# Editing a nanobody against the regulatory protein zeste

The target, from the regulatory protein zeste of Macrosiphum euphorbiae: MSCEKRKKSQSVTNDQKTAMVDFLNNHSDLLKGKHSATFTKHIAAKQWQELTDLLNSIPGPIKYWKAWRRVRTNKLKFILKRIFMIDEIGNDDI

The starting binder, a 117-residue nanobody: DVQLVESGGGVVQPGGSLRLSCVASGYTSSIGSMGWYRQAPGKEREKVAHIYYGDYKIYADSAKGRFTISRDESKNTVYLQMNSLRPEDTAAYYCRAFDSYGGVEYWGQGTLVTVSS

Co-folded model of the target and the binder:
């Protein structure tokens, strides 16, 4: 039977990490976190909310969108840099 | 509560196809994702395929290229099209669902798939 995970001690699961990588592969502007004429703050916010809804639907911890953004930056940094061959993961609208 | 009812299992020869269906009933507005797991005798239950928010699909390596998961949201139904079946696909196949808030899971009672000559 499936394992019930305790949310306070639960870490981001492998399925959640994989889904984030897959989503960012299809939404590469979120990787860099820089806005442009075609990738505005409004579009970025909608994509972060969509990614957040996806990640929260997968078994694992539940986080708001800024916390998931920190996971991208802090937890997946090296994987994303290697997969997408980029030098820097985004410093979003701070 | 949510109830899940599987159908479509049976006996098929190697290379054959089956389509599994799972219909959800009850508080179905609470369902956020649905998918399929399987358990062969003496083995642990394993994910076969699951559809999450935004139609994001995860397949087990053993299913990729042969199985296709799909969903009809208006009918609260998830399907598993299984092609090119092999004897090692023999298992009880279980529908699994999670609610939209990620905390509650539901299981069906299973449907048996037997692949043998």
């Amino acid at each position: 039977m499936s394992c019930e995970k305790r949310k306070k001690s639960q870490s981001v699961t492998n399925d959640q990490k994989t889904a984030m990588v897959d989503f960012l592969n299809n939404h590469s502007d979120l990787l860099k976190g820089k806005h442009s004429a075609t990738f505005t703050k409004h579009i970025a916010a909608k994509q972060w909310q969509e990614l957040t809804d996806l990640l929260n639907s997968i078994p694992g911890p539940i986080k708001y969108w800024k916390a998931w953004r920190r996971v991208r930056t802090n937890k997946l940094k090296f994987i994303l840099k290697r997969i997408f061959m980029i030098d820097e993961i985004g410093n979003d609208d701070i | 509560d949510v109830q899940l009812v599987e159908s479509g299992g049976g006996v098929v020869q190697p290379g054959g196809s089956l389509r599994l269906s799972c219909v959800a009933s009850g508080y179905t507005s609470s369902i956020g994702s649905m998918g399929w797991y399987r358990q062969a005798p003496g083995k642990e239950r394993e994910k076969v395929a699951h559809i999450y928010y935004g139609d994001y699909k995860i397949y087990a390596d053993s299913a990729k290229g042969r199985f296709t998961i799909s969903r009809d949201e208006s009918k609260n139904t998830v399907y598993l099209q299984m092609n090119s079946l092999r004897p090692e696909d023999t298992a009880a196949y279980y529908c699994r669902a999670f609610d939209s808030y990620g905390g509650v899971e539901y299981w069906g009672q299973g449907t048996l798939v037997t692949v043998s000559s």

Residues are numbered sequentially along each chain, not by an antibody scheme. All structures and binding effects here were computed, and none was measured.

The site spanned two helical stretches of the target and an adjoining loop. The binder's CDR2 supplied three tyrosines: Tyr52 rested on target Ile58 and Pro59, Tyr53 on target Asp53 and Leu54, and Tyr56 on target Ala19, Asp22 and Leu54. In CDR3, Phe98 lay against target Pro59. Target Asp15 formed a salt bridge with framework Lys47 and also touched the binder's own Ile58.

Each variant was compared with the parent sequence, meaning the best design up to that point. Edited positions always belong to the binder.

## Variant 1

With arginine 96 changed to glutamate and glycine 102 to tryptophan, the predicted association seemed to hold. Neither CDR3 position had a lasting target contact before or after, which may explain why a charge reversal and a bulky ring made so little difference. The parent sequence stayed.

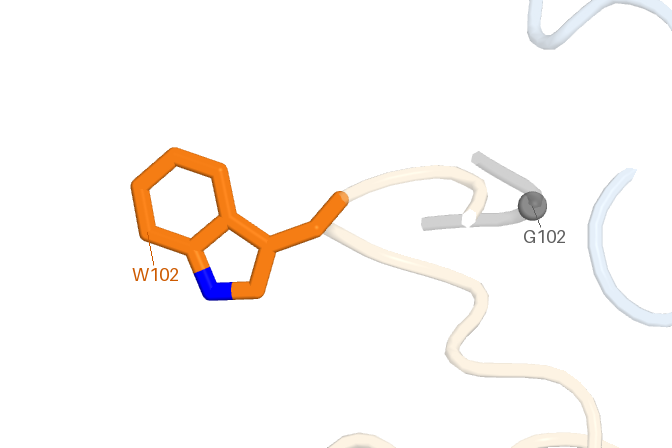
Glycine 102 to tryptophan, with the old binder laid onto the new pose, the old residue gray and the new orange; target residues, blue in these close-ups, are too distant to appear. Here and below, any dashes link polar atoms that lie close in one sampled model; the text follows the consensus of the predictions, so the two can differ.

## Variant 2

Changing serine 33 to asparagine and tyrosine 56 to valine gave far looser predicted binding, with no reliable pose. Ser33, in CDR1, had only grazed target Ser57. Tyr56 had both packed against the target and hydrogen-bonded to its Asp22. Valine is short and has no hydroxyl, making it the likelier culprit. Both edits were dropped.

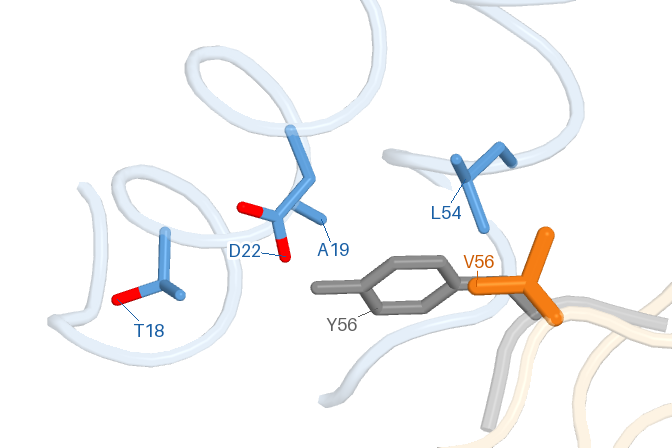
Tyrosine 56 to valine, overlaid on the parent pose near target Ala19, Asp22 and Leu54.

## Variant 3

With tyrosine 56 changed to valine and tyrosine 101 to arginine, the binder was expected to bind much worse, and again could not be placed with confidence. Tyr101, in CDR3, had merely brushed target Ile62. The recurrence of valine strengthened the suspicion that Tyr56 mattered, and the variant was set aside.

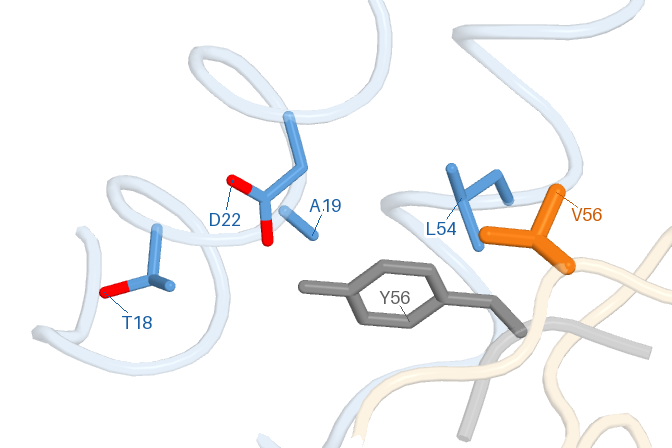
Tyrosine 56 to valine, beside target Thr18, Ala19, Asp22 and Leu54.

## Variant 4

For tyrosine 56 to arginine with phenylalanine 98 to asparagine, predicted affinity came out far behind, and no trustworthy pose emerged. Arginine could in principle pair with target Asp22, but it lacks a ring to cover target Ala19 and Leu54. Asparagine also removed the ring resting on target Pro59. Neither edit was kept.

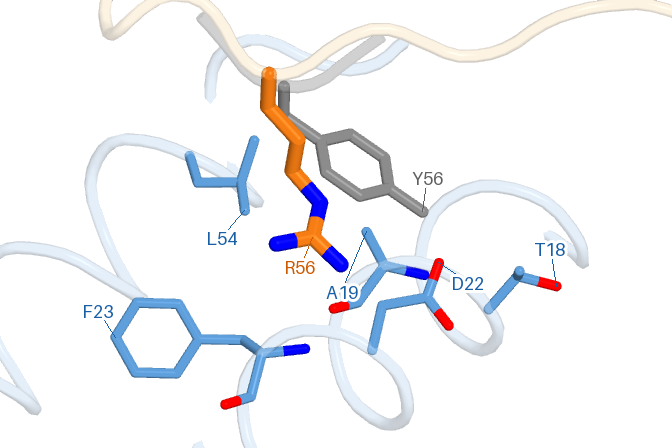
Tyrosine 56 to arginine, overlaid on the parent pose near target Ala19, Asp22, Phe23 and Leu54.

## Variant 5

The modelled interface with tyrosine 52 changed to asparagine and arginine 96 to asparagine was likely far worse than that of the parent sequence, which was retained. The pose was uncertain. Arg96 had made no stable contact, so suspicion fell on position 52, where a small amide would poorly cover the nonpolar target Ile58 and Pro59.

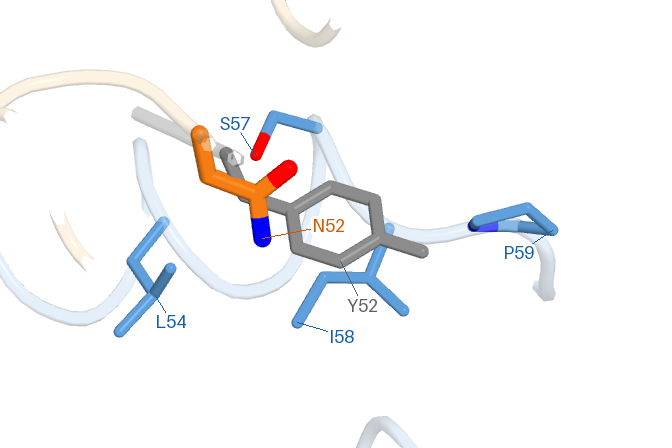
Tyrosine 52 to asparagine, overlaid on the parent pose near target Ile58 and Pro59.

## Variant 6

Tyrosine 52 to leucine with tyrosine 53 to lysine was computed to be strongly negative for binding, leaving no dependable pose. Leucine kept a nonpolar side chain, and lysine might have suited target Asp53, yet the pair was rejected. Losing two adjacent flat packing surfaces may have outweighed both features.

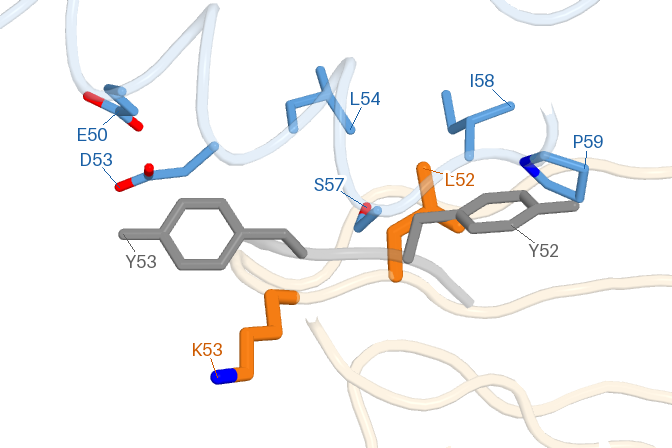
Tyrosine 52 to leucine and tyrosine 53 to lysine, overlaid on the parent pose near target Asp53, Leu54, Ile58 and Pro59.

## Variant 7

With tyrosine 53 changed to glutamate and glutamate 105 to histidine, the predicted association deteriorated sharply, and no convincing pose remained. Glu105, in CDR3, had scarcely reached target Ser2. Glutamate at 53 would replace a ring with a negative charge near target Glu50 and Asp53, a plausible source of repulsion. The parent sequence stood.

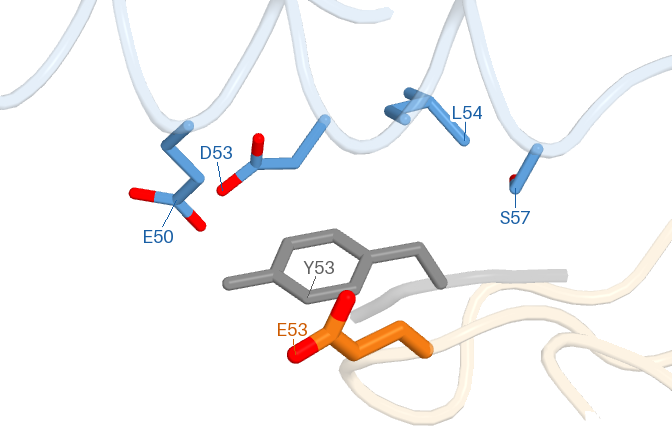
Tyrosine 53 to glutamate, overlaid on the parent pose near target Glu50, Asp53 and Leu54.

## Variant 8

Changing tyrosine 52 to arginine and phenylalanine 98 to tyrosine gave much looser predicted binding and an unresolved pose. The edit at 98 added only a hydroxyl, whereas arginine brought a flexible, charged chain to target Ile58 and Pro59. The latter seemed the more disruptive, but both were discarded.

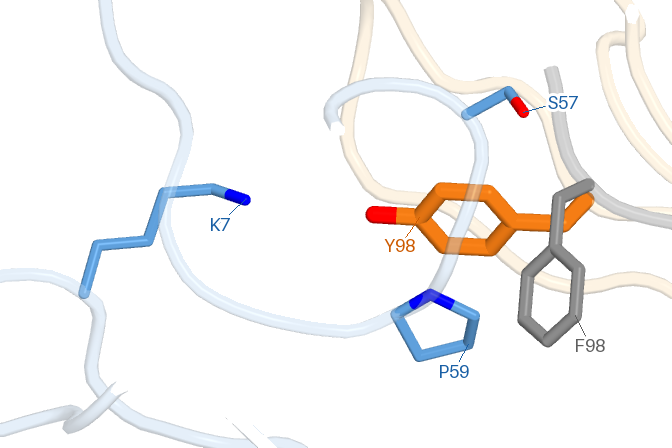
Phenylalanine 98 to tyrosine, overlaid on the parent pose near target Lys7, Ser57 and Pro59.

## Variant 9

With tyrosine 52 changed to aspartate and tyrosine 56 to serine, the binder was expected to bind far worse and had no credible placement. Both rings that had flanked the target's Leu54 and Ile58 region gave way to small polar groups. Serine retained a hydroxyl, but probably without the reach to meet target Asp22. Neither edit survived.

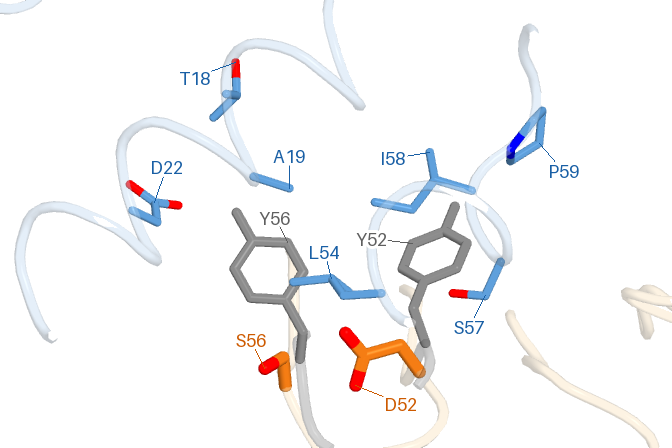
Tyrosine 52 to aspartate and tyrosine 56 to serine, overlaid on the parent pose near target Asp22, Leu54, Ile58 and Pro59.

## Variant 10

For tyrosine 56 to tryptophan with tyrosine 101 to histidine, predicted affinity came out behind, so the parent sequence stayed. Trp56 still packed on target Ala19 and Leu54 and hydrogen-bonded to Asp22, though it no longer packed on that aspartate. His101 grazed target Ile62, as tyrosine had. Binder Ser33 gained packing on target Ser57, while binder Ile58 lost target Asp15. An aromatic hydrogen-bond donor at 56 apparently preserved the pose, perhaps with a poorer fit.

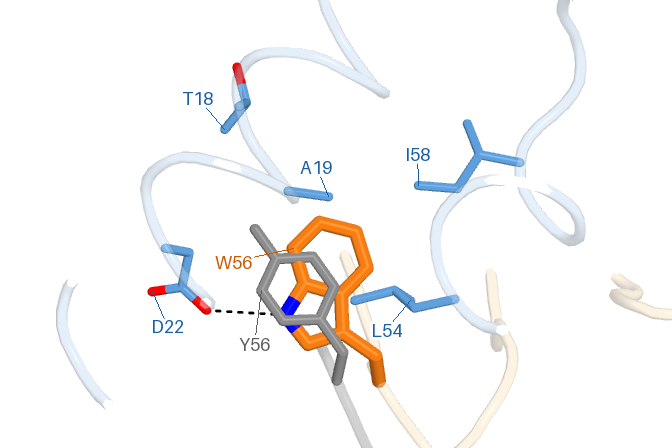
Tyrosine 56 to tryptophan, beside target Ala19, Asp22 and Leu54.

## Variant 11

The modelled interface with arginine 96 changed to proline and glycine 103 to serine was likely much worse, and the pose was undetermined. Neither original residue had held a target contact, so contacts did not explain this. Proline may have distorted the backbone at the base of CDR3. The variant was dropped.

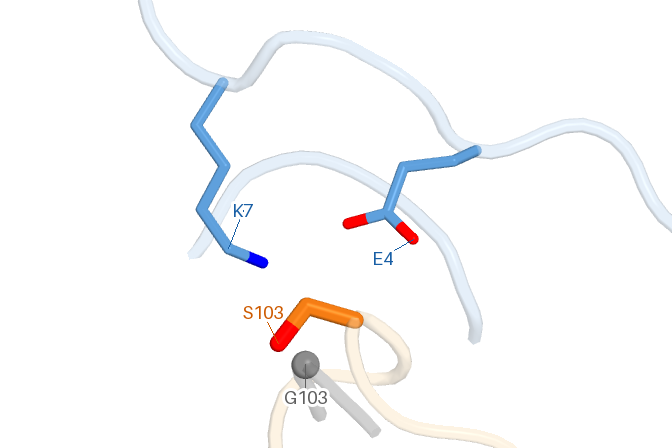
Glycine 103 to serine, overlaid on the parent pose near target Glu4 and Lys7.

## Variant 12

Tyrosine 53 to histidine with phenylalanine 98 to tyrosine was computed to be positive for binding. His53 kept the packing on target Asp53 and Leu54 and the backbone hydrogen bond to Ser57, and added a hydrogen bond to target Glu50. Tyr98 still rested on target Pro59. Histidine offers both a ring and a donor, which plausibly suited this acidic patch, though neither edit was tested alone. This became the parent sequence.

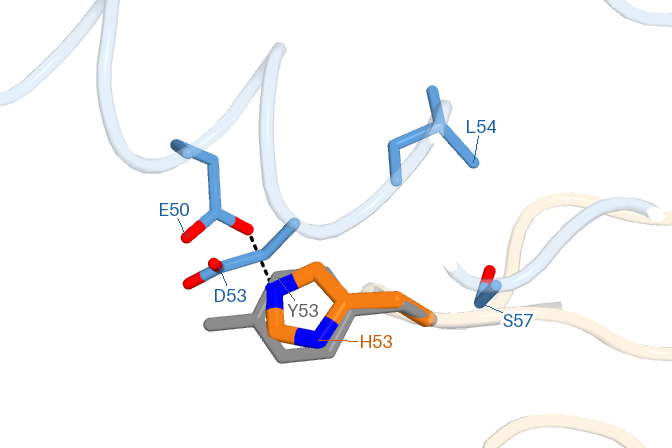
Tyrosine 53 to histidine, beside target Glu50, Asp53, Leu54 and Ser57.

## Variant 13

With serine 29 changed to proline and glycine 103 to glutamine, the predicted association seemed to improve. Gln103 hydrogen-bonded to the backbone of target Gly60, a contact glycine had not made. Position 29, in CDR1, had no persistent contact in either form.

The pose also shifted. Binder Tyr52 gained packing on target Pro59 and Tyr56 on target Ile58, while binder Ser33 and Ser100 lost hydrogen bonds they had made in the parent to the backbone of target Ser57 and Asn56, respectively. The gain therefore could not be assigned to one bond. Both edits were carried forward.

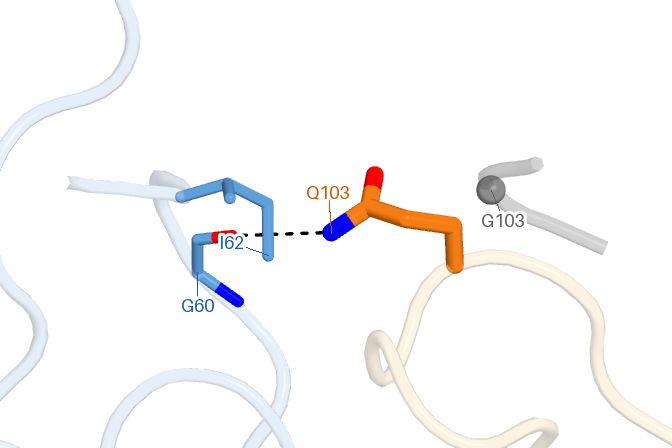
Glycine 103 to glutamine, beside target Gly60 and Ile62.

## Variant 14

Changing tyrosine 56 to arginine and serine 100 to tyrosine gave far looser predicted binding, without a reliable pose. Arginine again removed the ring at 56, which by now also covered target Ile58. Tyrosine may have been too bulky where Ser100, in CDR3, had skimmed target Asn56 and Ser57. Neither edit was adopted.

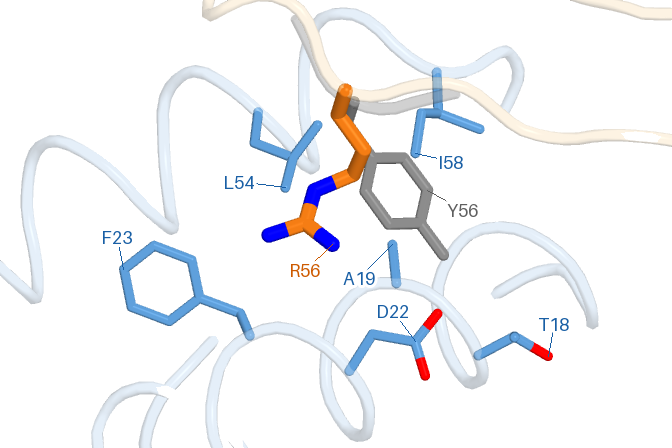
Tyrosine 56 to arginine, overlaid on the parent pose near target Ala19, Asp22, Leu54 and Ile58.

## Variant 15

With glycine 102 changed to proline and valine 104 to arginine, the binder was expected to bind better. Neither new CDR3 residue held a target contact, although Gly102 had lightly touched target Asn56, Ser57 and Pro59. Elsewhere, binder Ile31 gained packing on target Asp53 and Ser57, and Ser33 recovered its hydrogen bond, while Tyr52 and Tyr56 lost their newly gained packing. The effect was presumably indirect, perhaps through proline stiffening the loop. This became the parent sequence.

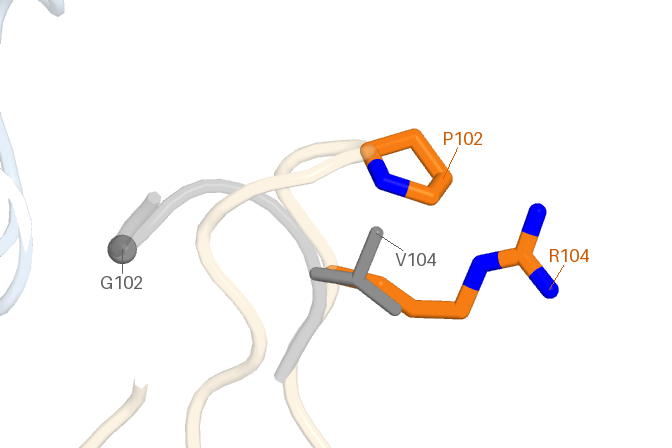
Glycine 102 to proline and valine 104 to arginine, with the old binder laid onto the new pose and no target residue close enough to draw.

## Variant 16

For serine 100 to glycine with tyrosine 101 to arginine, predicted affinity came out behind. In the parent, Ser100 had hydrogen-bonded to the backbone of target Asn56, and Tyr101 had hydrogen-bonded to the same residue and packed on target Ile62. Their replacements made only glancing contacts, and binder Ile31 lost target Asp53. These losses plausibly explained the decline, and both edits were discarded.

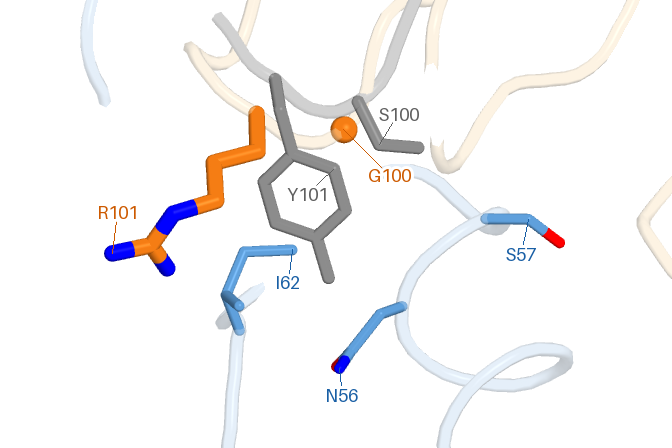
Serine 100 to glycine and tyrosine 101 to arginine, beside target Asn56, Ser57 and Ile62.

## Variant 17

The modelled interface with tyrosine 56 changed to leucine and serine 100 to glutamine was likely far worse, with no trustworthy pose. Leucine could offer nonpolar packing but no hydrogen bond to target Asp22. Glutamine may have been too long to reproduce serine's bond to target Asn56. The parent sequence was retained.

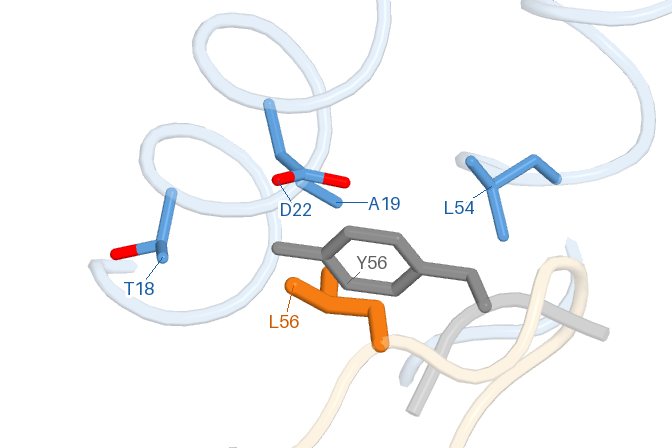
Tyrosine 56 to leucine, beside target Ala19, Asp22 and Leu54.

## Variant 18

Tyrosine 52 to isoleucine with tyrosine 98 to arginine was computed to be strongly negative for binding, and the binder could not be confidently placed. Tyr52 had packed on target Ser57 and Ile58, and Tyr98 on target Ser57 and Pro59. Removing both rings probably left this stretch poorly covered. Neither edit was kept.

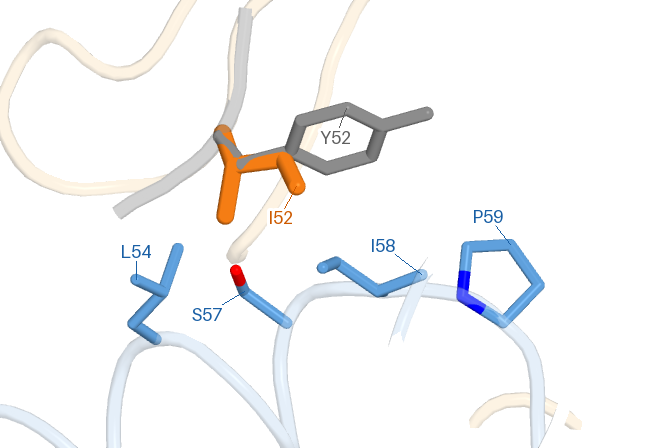
Tyrosine 52 to isoleucine, overlaid on the parent pose near target Ser57, Ile58 and Pro59.

## Variant 19

With serine 33 changed to threonine and glycine 54 to tyrosine, the predicted association deteriorated greatly. Thr33 packed on target Ser57 but lost serine's hydrogen bond. In CDR2, Gly54 had hardly reached target Glu50, whereas Tyr54 packed on target Glu50, Asp53 and Leu54 and hydrogen-bonded to Asp53.

Binder Tyr52 and His53 also gained packing, on target Pro59 and Ser57 respectively. However, His53 lost its bond to target Glu50, and binder Ile31 lost its packing. The added bulk seemed to displace more valuable contacts, and the variant was rejected.

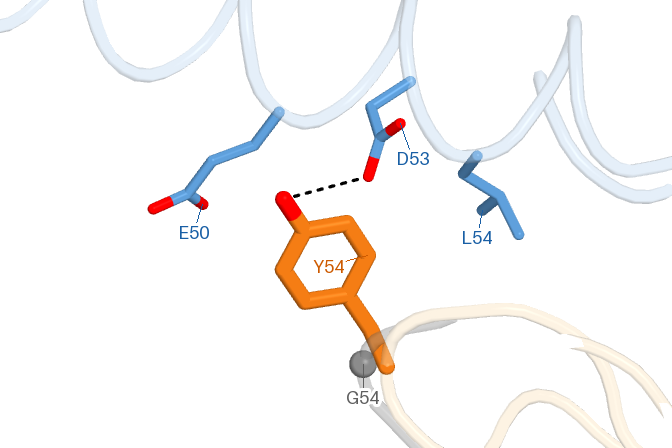
Glycine 54 to tyrosine, beside target Glu50, Asp53 and Leu54.

## What the target asked of a binder

The best design was variant 15: DVQLVESGGGVVQPGGSLRLSCVASGYTPSIGSMGWYRQAPGKEREKVAHIYHGDYKIYADSAKGRFTISRDESKNTVYLQMNSLRPEDTAAYYCRAYDSYPQREYWGQGTLVTVSS

It differed from the start at Pro29, His53, Tyr98, Pro102, Gln103 and Arg104. It was predicted to bind far better, with a confidently modelled interface.

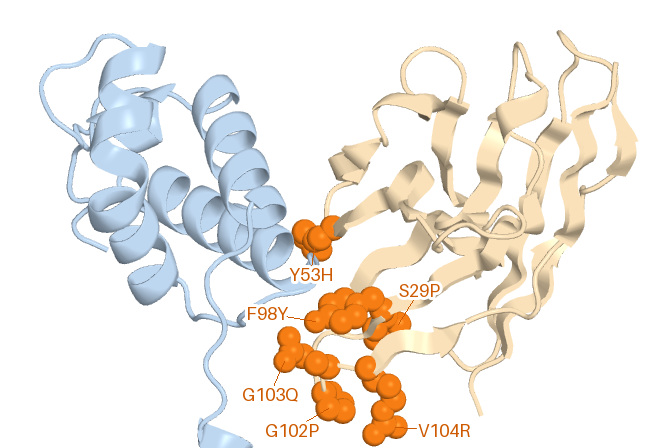
The final complex, with the target pale blue, the binder pale orange and the side chains that differ from the start as orange spheres.

The predictions favored an aromatic core in the binder. Tyr56 combined packing on target Ala19 and Leu54 with a hydrogen bond to Asp22, while Tyr52 and Tyr98 covered target Ser57 to Pro59. Every variant replacing Tyr52 or Tyr56, or removing the ring at 98, fared worse. At 53, the favored design had histidine, a ring able to hydrogen-bond to target Glu50.

Around this core, the predictions favored well-placed polar groups: binder Ser33, Ser100 and Gln103 bonding to the target backbone, and Tyr101 bonding to target Asn56 while packing on Ile62. Binder Ile31 added packing, and Lys47 and Ile58, both unedited, met target Asp15.

The predictions argued against trading core rings for aliphatic, small polar or charged side chains, against crowding positions 33, 54 and 100, and possibly against proline at 96. Because edits always came in pairs, each single-position preference remained an inference.